The target is a HEPN domain-containing protein from Eubacteriales.

Target sequence, possibly a single domain of the protein: MIKNNYLDIAKNDLAYLESVLASGNTFYNQLAVQCQQVAEKYLKGYLEACFLDEDVSDLLRKHNMKKIASRMNSWKPELSLDTVGLAYLTDFYYDARYPGDDFYTVTKEDFEKCQSIMYDTISKLNELPIN

Starting nanobody binder, numbered sequentially along the chain: QVQLQESGGGLVQAGGSLRLSCTTSGFTSRIAVMSWFRQAPGEEREFVGAISGYSGLTDYADSVKGRFTISRDNAKNTFYLQMNSLKTEDTAVYYCAAGRYFYGRDEESYDYWGQGTQVTVSS

Backbone model:
Amino acid sequence: MIKNNYLDIAKNDLAYLESVLASGNTFYNQLAVQCQQVAEKYLKGYLEACFLDEDVSDLLRKHNMKKIASRMNSWKPELSLDTVGLAYLTDFYYDARYPGDDFYTVTKEDFEKCQSIMYDTISKLNELPIN
Amino acid sequence: QVQLQESGGGLVQAGGSLRLSCTTSGFTSRIAVMSWFRQAPGEEREFVGAISGYSGLTDYADSVKGRFTISRDNAKNTFYLQMNSLKTEDTAVYYCAAGRYFYGRDEESYDYWGQGTQVTVSS
């Protein structure tokens, strides 16, 4: 049962993404968007759980993961979130979903980078104590 | 220098059980998925099953579902293939593999491979 908080939703989204990958899915635009969504929800999940003495309400409304991660790094420098990678991953949310000058067809190689950034972010966040 | 080493293969009667081990060392990058493949003589290497390093999701080939179980022991840097209700058709060299990216069942998606361990199931 998914609890109504970002971290539980993020874990469910990750399991969904991995189940789709296990079936051999190669819709890389949609898969890259899923990587972006998982990473954003993991960041927000840890904001909710581990940054209790900060006013995080503004960050919870953002979609720019570079800005979210930069603020988290300023509060906990040992976290060392990859703000450049998260900026790259943020762009797929818009550029992989809508027609326009910035539209981008995601290759397998691009998706590998998205996966790597997502997993790296999860690993770093999981080093934080919860509760 | 990444190394994967299988062990636990051998001869077993049909209906029996066997547990394979894969010990990992030398990993400097994060591993998203660990898997087992097998190859019978004259056949292509085929997927047996996989386990995610992050969600713990498992995926199994239809031919082994309900009989084989993949598990991990992070403290020992080892993952296992428990094989139950073995059939003569399970006779093969079994390989463990590791991938930096989580993909489906394609062996080309796996970056690191062990040397294999023989499993022989006699009738």
């Amino acid at each position: 049962m998914i609890k109504n908080n970002y971290l539980d939703i993020a874990k469910n989204d990750l399991a969904y993404l991995e189940s789709v990958l296990a079936s051999g899915n190669t819709f890389y635009n949609q898969l890259a968007v899923q990587c972006q969504q998982v990473a954003e929800k993991y960041l927000k999940g840890y904001l909710e759980a581990c940054f209790l003495d900060e006013d995080v309400s503004d960050l919870l409304r953002k979609h720019n993961m570079k800005k979210i991660a930069s603020r988290m790094n300023s509060w906990k420098p040992e976290l060392s979130l990859d703000t450049v990678g998260l900026a790259y991953l943020t762009d797929f949310y818009y550029d992989a979903r809508y027609p326009g000058d910035d539209f981008y067809t995601v290759t397998k190689e691009d998706f590998e980078k998205c996966q790597s950034i997502m997993y790296d972010t999860i690993s770093k966040l999981n080093e934080l104590p919860i509760n | 220098q990444v190394q994967l080493q299988e062990s636990g293969g051998g001869l077993v009667q049909a209906g029996g059980s066997l547990r394979l081990s894969c010990t990992t060392s030398g990993f400097t990058s994060r591993i998203a998925v660990m898997s087992w493949f097998r190859q019978a003589p004259g056949e292509e290497r085929e997927f047996v099953g996989a386990i995610s390093g992050y969600s713990g999701l498992t995926d199994y080939a239809d031919s082994v579902k309900g009989r084989f179980t993949i598990s991990r022991d992070n403290a020992k840097n080892t993952f296992y293939l428990q094989m139950n209700s073995l059939k003569t058709e399970d006779t093969a060299v079994y390989y463990c593999a590791a991938g930096r990216y989580f993909y489906g069942r394609d062996e080309e998606s796996y970056d690191y491979w062990g040397q294999g361990t023989q499993v022989t199931v006699s009738s």

All structures and binding outcomes here are computational predictions, and none has been measured.

Round 1 makes the edit D59W in CDR2 of the binder, where the aspartate rests against target A22. The result is likely on par with the starting design, which is retained. The tryptophan meets the same alanine and finds no further partner, which suggests that the site has room for a large ring but little use for it.

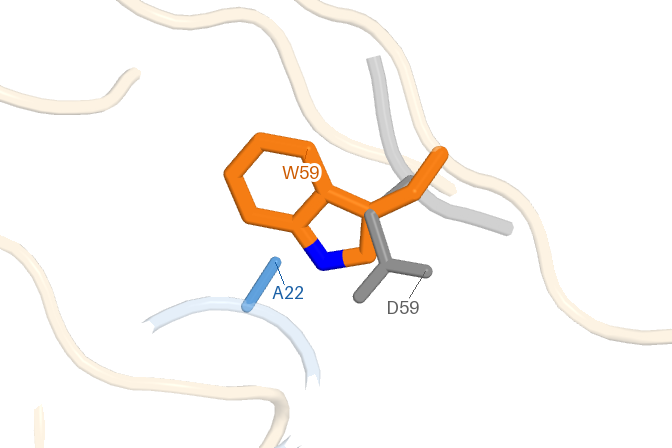
Binder edit D59W beside target A22, with the old side chain in gray, the new one in orange and the target in blue. The close-ups each come from a single predicted structure, whose polar contacts are dashed; some don't hold up in repeat predictions, and the text doesn't count them.

Round 2 combines L57I/D59N/F102I/Y103K. In CDR2, binder L57 touches target E18 and S19, and D59 touches target A22. In CDR3, F102 lies against target E18, L21 and A22 and makes a backbone hydrogen bond to Q115, while binder Y103 contacts target K108, F111 and E112, hydrogen bonding to the last. With these edits, the predicted hold on the target loosens. Binder I57 loses target E18, I102 loses target A22, and K103 keeps only target E112. Removing the two aromatic rings may cost packing, but the round isolates no single edit.

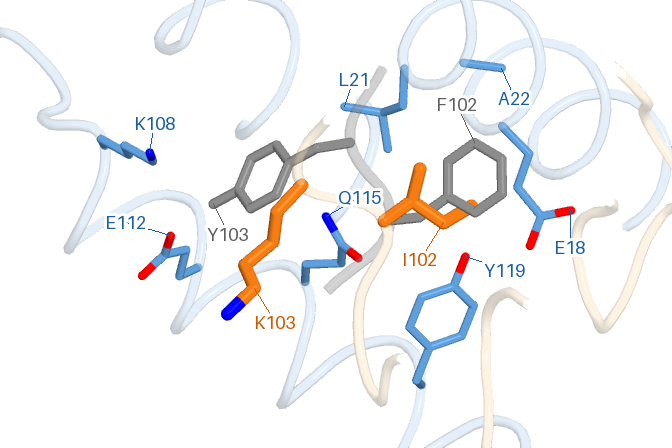
Binder edits F102I/Y103K with target E18, L21, A22, K108 and E112.

Round 3 tries F102M, replacing the ring that covers target E18, L21 and A22. The binder bearing it is predicted to underperform the starting design. Methionine preserves the backbone hydrogen bond to target Q115 and the contacts with E18 and L21, but no longer reaches A22. A flexible chain probably fills this patch less completely than a broad, flat ring.

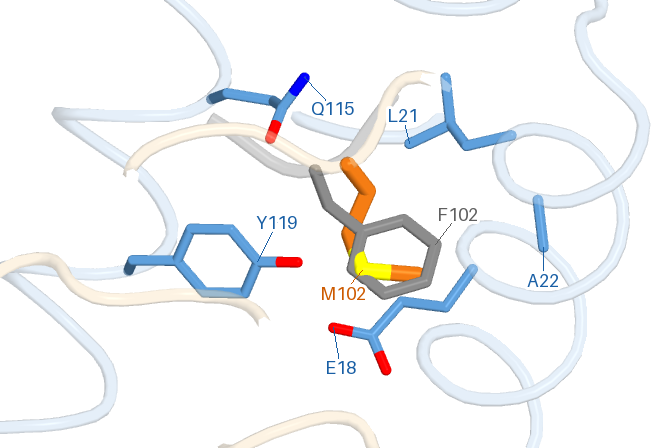
Binder edit F102M among target E18, L21, A22, Q115 and Y119.

Round 4 introduces L57K where the binder's leucine meets target E18 and S19. This is likely a far poorer binder than the starting design, and it cannot be placed reliably on the target. Although lysine could in principle pair with target E18, the result suggests that nonpolar packing matters more here than opposite charge.

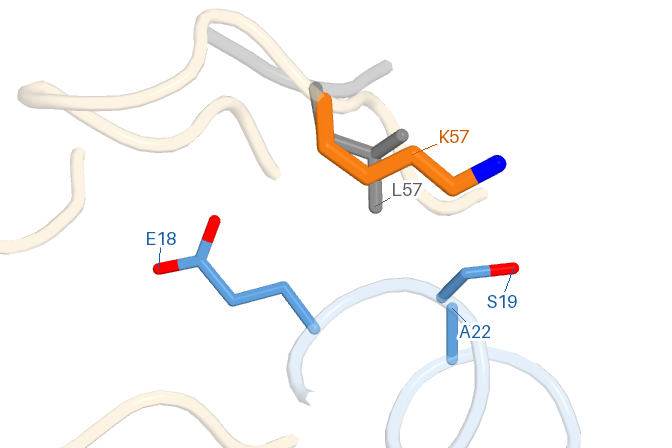
Binder edit L57K near target E18, S19 and A22.

Round 5 applies L57Y/D59I/F102N/S109A. The first three binder positions together cover target E18, S19, L21 and A22, while binder S109 has no consistent partner. With these edits, the modelled hold loosens sharply. No dependable bound arrangement emerges, so contacts cannot show which edit is responsible.

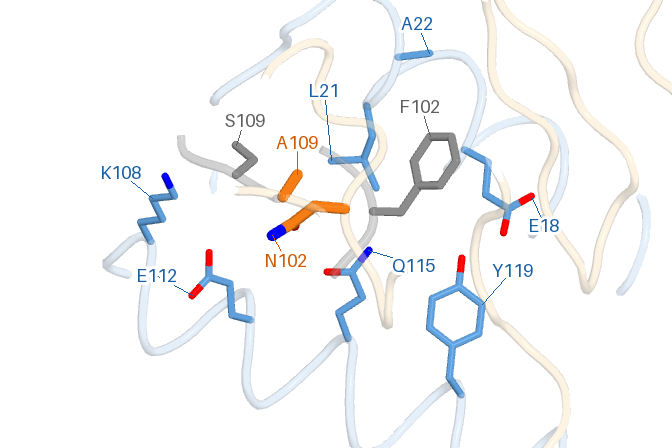
Binder edits F102N/S109A with target E18, L21, A22, K108 and E112.

Round 6 makes the edit L57N, again replacing the leucine next to target E18 and S19. The binder bearing it is predicted to fall far short of the starting design, and its position on the target is uncertain. Asparagine is close to leucine in size but polar, so this result and that of L57K both point to a need for a hydrophobic side chain.

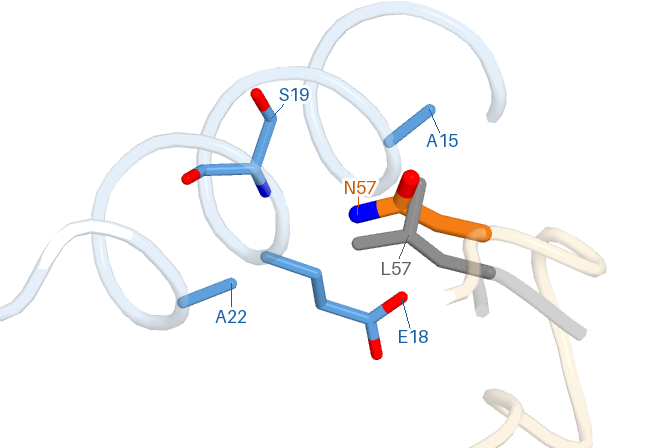
Binder edit L57N near target A15, E18, S19 and A22.

Round 7 tests F102N alone, at the ring lying over target E18, L21 and A22. It likely gives a much poorer binder than the starting design, with no well-defined complex. A small amide presumably suits the nonpolar surface of target L21 and A22 even less than methionine does. This edit could by itself account for round 5, though the other edits there may also carry a cost.

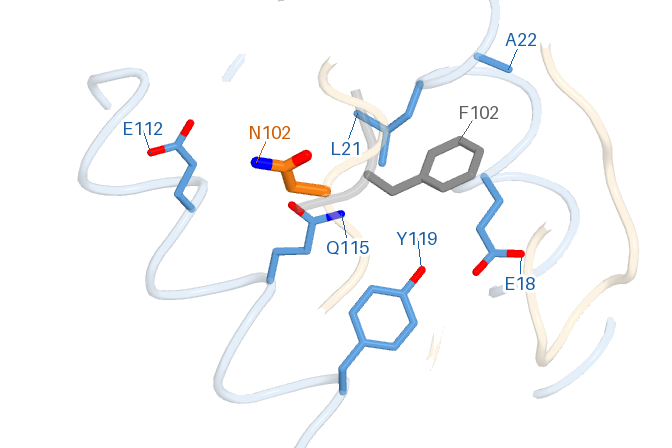
Binder edit F102N among target E18, L21, A22, Q115 and Y119.

Round 8 isolates Y103K, at the tyrosine that contacts target K108 and F111 and hydrogen bonds to E112. With this edit, the computed hold weakens. The lysine forms a salt bridge with target E112 but gives up K108 and F111. The charge pair apparently does not repay the lost aromatic packing.

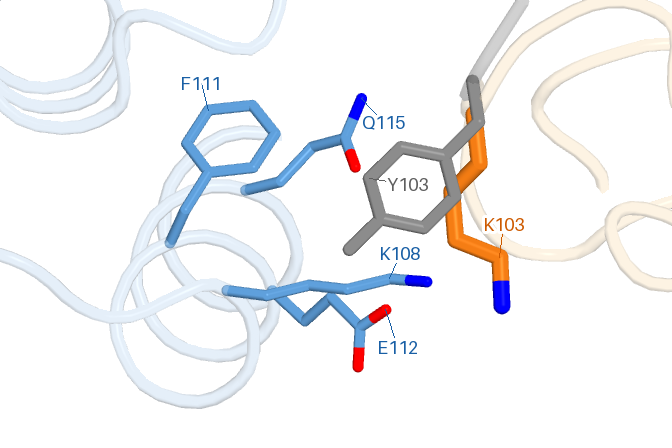
Binder edit Y103K with target K108, F111, E112 and Q115.

Round 9 places Y101P in CDR3, where the tyrosine leans on target E112 and Q115. The binder bearing it is expected to underperform the starting design by a wide margin, and it has no reliable binding geometry. Proline restricts the backbone and lacks an amide hydrogen, so it may distort the loop that presents binder F102 and Y103.

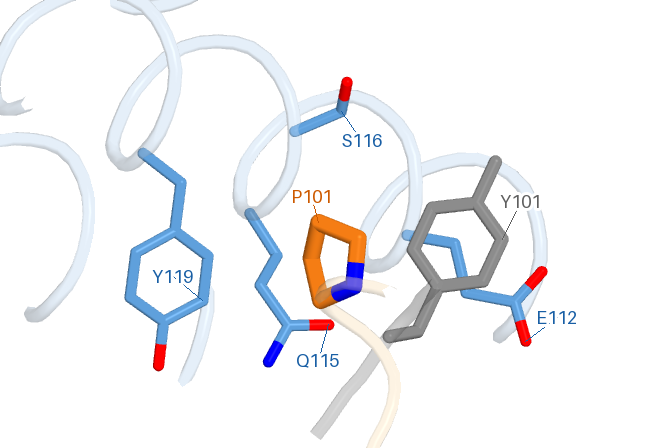
Binder edit Y101P with target E112, Q115, S116 and Y119.

Round 10 combines R30H/S55Y/D59L/Y103F. Binder R30, in CDR1, forms a salt bridge with target D120 and a hydrogen bond with S123. Binder S55, in CDR2, touches target L14 and hydrogen bonds to E18, while binder D59 meets target A22 and Y103 hydrogen bonds to target E112. The combination is likely a far poorer binder than the starting design and yields no trustworthy complex. Lost polar bonds or crowding at binder position 55 could contribute, but the edits cannot be separated.

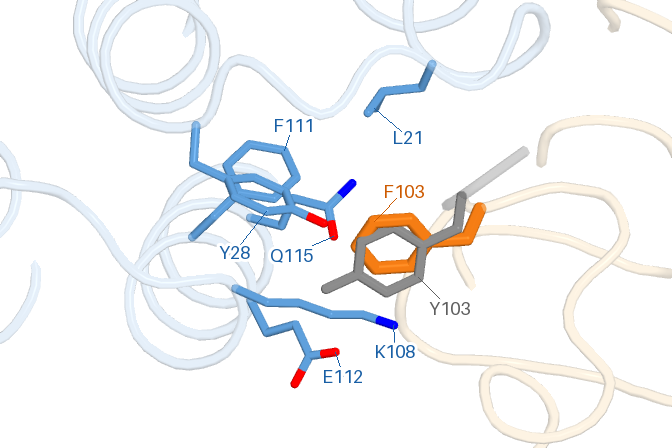
Binder edit Y103F with target L21, Y28, K108, F111, E112 and Q115.

Round 11 makes the edit S52P in CDR2, at a serine that hydrogen bonds to target E18. With it, the predicted hold loosens greatly, and the binder has no clear placement. Proline removes the hydroxyl and may also reshape the loop, and either effect could explain the loss.

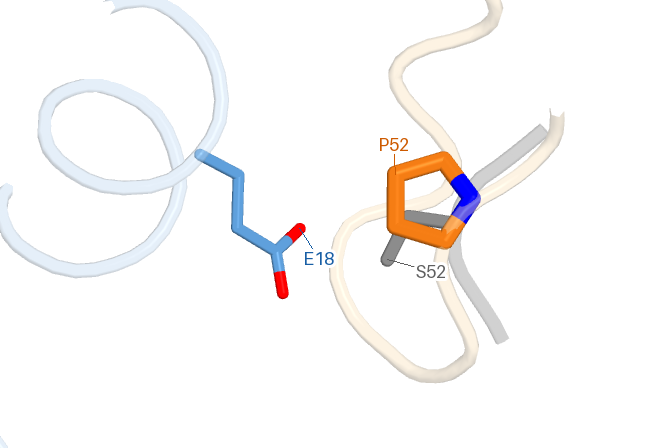
Binder edit S52P beside target E18.

Round 12 tries Y101N, at the tyrosine resting on target E112 and Q115. The binder bearing it is predicted to outperform the starting design and becomes the best design so far. The asparagine stays against target Q115 and hydrogen bonds to the backbone of E112 and S116, although binder Y103 loses its hydrogen bond to target E112. A short amide seems to suit this spot because it can engage the target's main chain without constraining the loop as proline would.

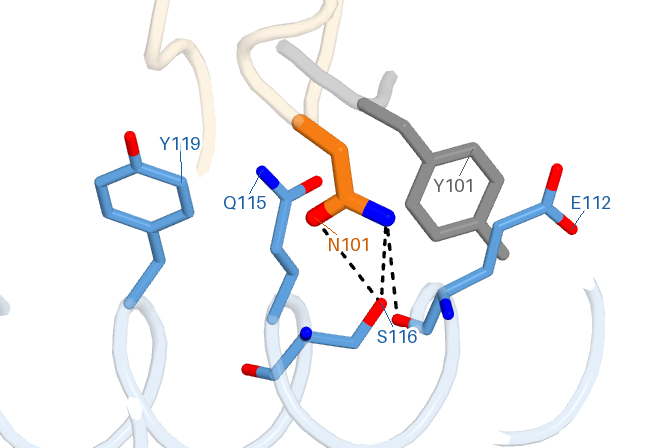
Binder edit Y101N with target E112, Q115, S116 and Y119.

Round 13 adds L57V to that design, at the leucine touching target E18 and S19. The result is likely a better binder than the best design so far, and the edit is carried forward. Valine sits against target A15 and E18. Elsewhere, binder R100 gains a salt bridge with target D120, and binder N101 picks up target Y119 while losing its bond to the E112 backbone. Unlike lysine and asparagine, valine keeps the position hydrophobic, and its shorter reach may let the binder settle more favorably.

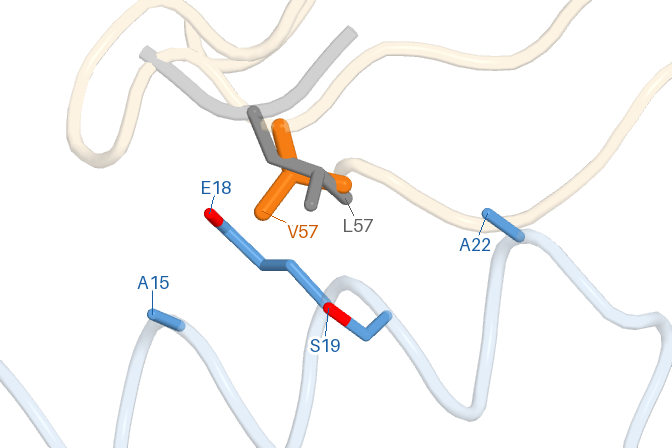
Binder edit L57V near target A15, E18, S19 and A22.

Round 14 tests S55T, at a serine that now touches target A15 and hydrogen bonds to E18. With this edit, the modelled hold loosens markedly, and the L57V/Y101N design is retained. Threonine keeps both interactions and adds target L14, so the local contacts do not explain the drop. Farther away, binder R30 leaves target Y119, R100 loses its salt bridge with target D120, and N101 loses a hydrogen bond to target S116. The added methyl group may shift the binder enough to disturb these contacts.

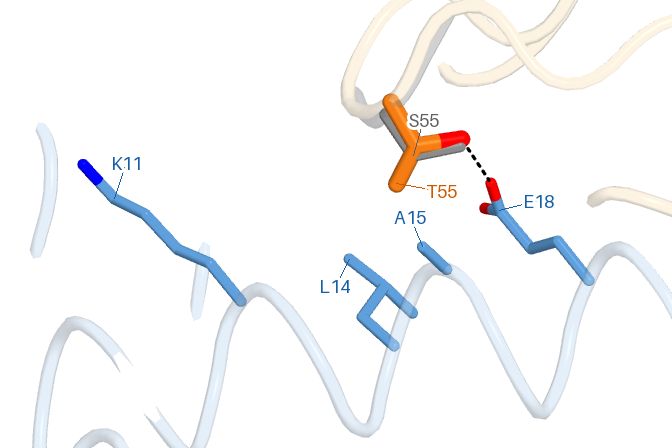
Binder edit S55T with target K11, L14, A15 and E18.

Round 15 applies R30G/Y54F/S55T/R100Y. Binder R30 and R100 both form salt bridges with target D120, and R30 also touches target Y119 and S123. Binder Y54, in CDR2, lies against target L14, Y119 and I122, and S55 meets target A15 and E18. The binder bearing these edits is predicted to outperform the best design so far, and all four are kept.

The backbone of binder G30 now hydrogen bonds to target S123, F54 rests on target Y119 and I122, and Y100 only grazes target Y119. Binder T55 makes the same contacts as in round 14. Binder N101 hydrogen bonds to the backbone of target E112 and S116, and binder D106 gains a salt bridge with target K108. The effect of S55T thus appears to depend on its surroundings. A binder no longer tied to target D120 may accommodate it more easily, but no single edit can be credited with the gain.

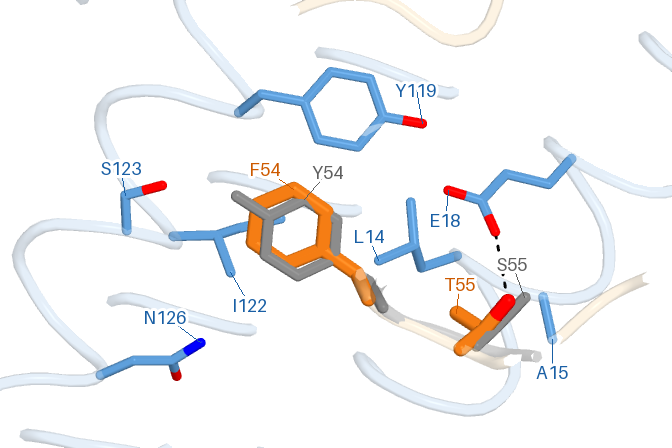
Binder edits Y54F/S55T with target L14, A15, E18, Y119 and I122.

Round 16 combines G30R/S52T/R105L/S109A. Binder G30 and S52 hydrogen bond to target S123 and E18, respectively. In CDR3, R105 brushes target A22, and S109 is in marginal contact with target K108 and E112. The result is likely a far poorer binder than the best design so far, and the edits are dropped. With no reliable complex to inspect, the cause is unresolved, though crowding near target E18 and the restored arginine are both candidates.

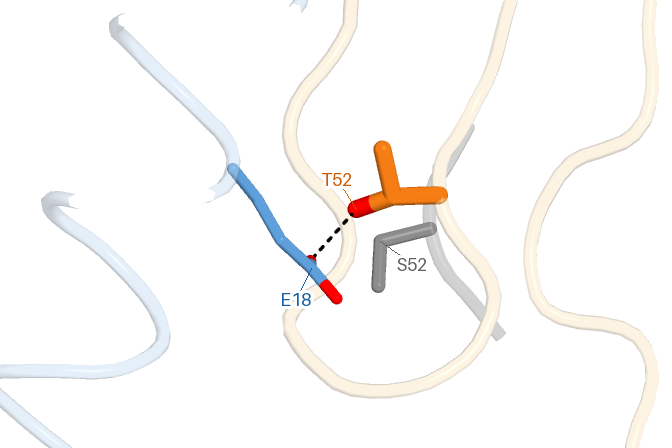
Binder edit S52T beside target E18.

The best design overall comes from round 15 and carries R30G/Y54F/S55T/L57V/R100Y/Y101N. It is predicted to bind far better than the starting design, and its interface is modelled with confidence.

Final sequence: QVQLQESGGGLVQAGGSLRLSCTTSGFTSGIAVMSWFRQAPGEEREFVGAISGFTGVTDYADSVKGRFTISRDNAKNTFYLQMNSLKTEDTAVYYCAAGYNFYGRDEESYDYWGQGTQVTVSS

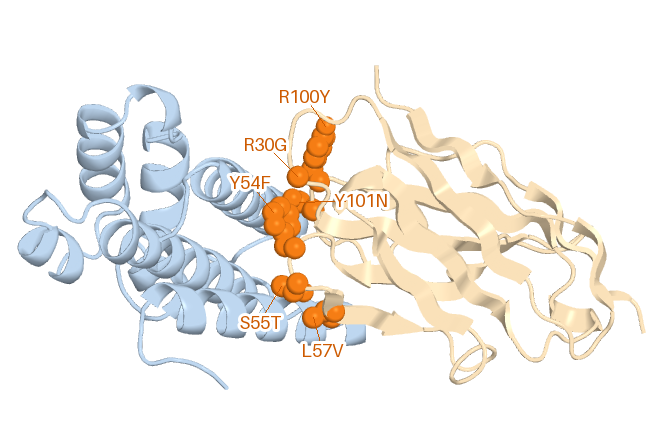
The whole final complex, with the target in pale blue, the binder in pale orange and the side chains that differ from the start as orange spheres.

The predictions favor a binder that covers this helical surface with hydrophobic side chains and secures it with short polar ones. Binder position 102 does best with phenylalanine, spanning target E18, L21, A22 and Y119, and position 57 with a compact valine against target A15 and E18. Binder position 101 favors asparagine, which hydrogen bonds to the backbone of target E112 and S116. Binder S52 and T55 supply hydrogen bonds to target E18, while binder A32 and F54 meet target Y119. Binder S29 and G30 hydrogen bond to target S123, and D106 pairs with target K108. The binder's G30, F54, T55 and Y100 are supported only as a set, and that set suggests that salt bridges to target D120 are dispensable.

The predictions disfavor lysine or asparagine at binder position 57, methionine or asparagine at 102, proline at 52 or 101, and S55T on its own. Tyrosine is preferred to lysine at binder position 103 in the starting design, although it is not among the main contacts of the final complex. Tryptophan at binder position 59 is tolerated but brings no predicted gain.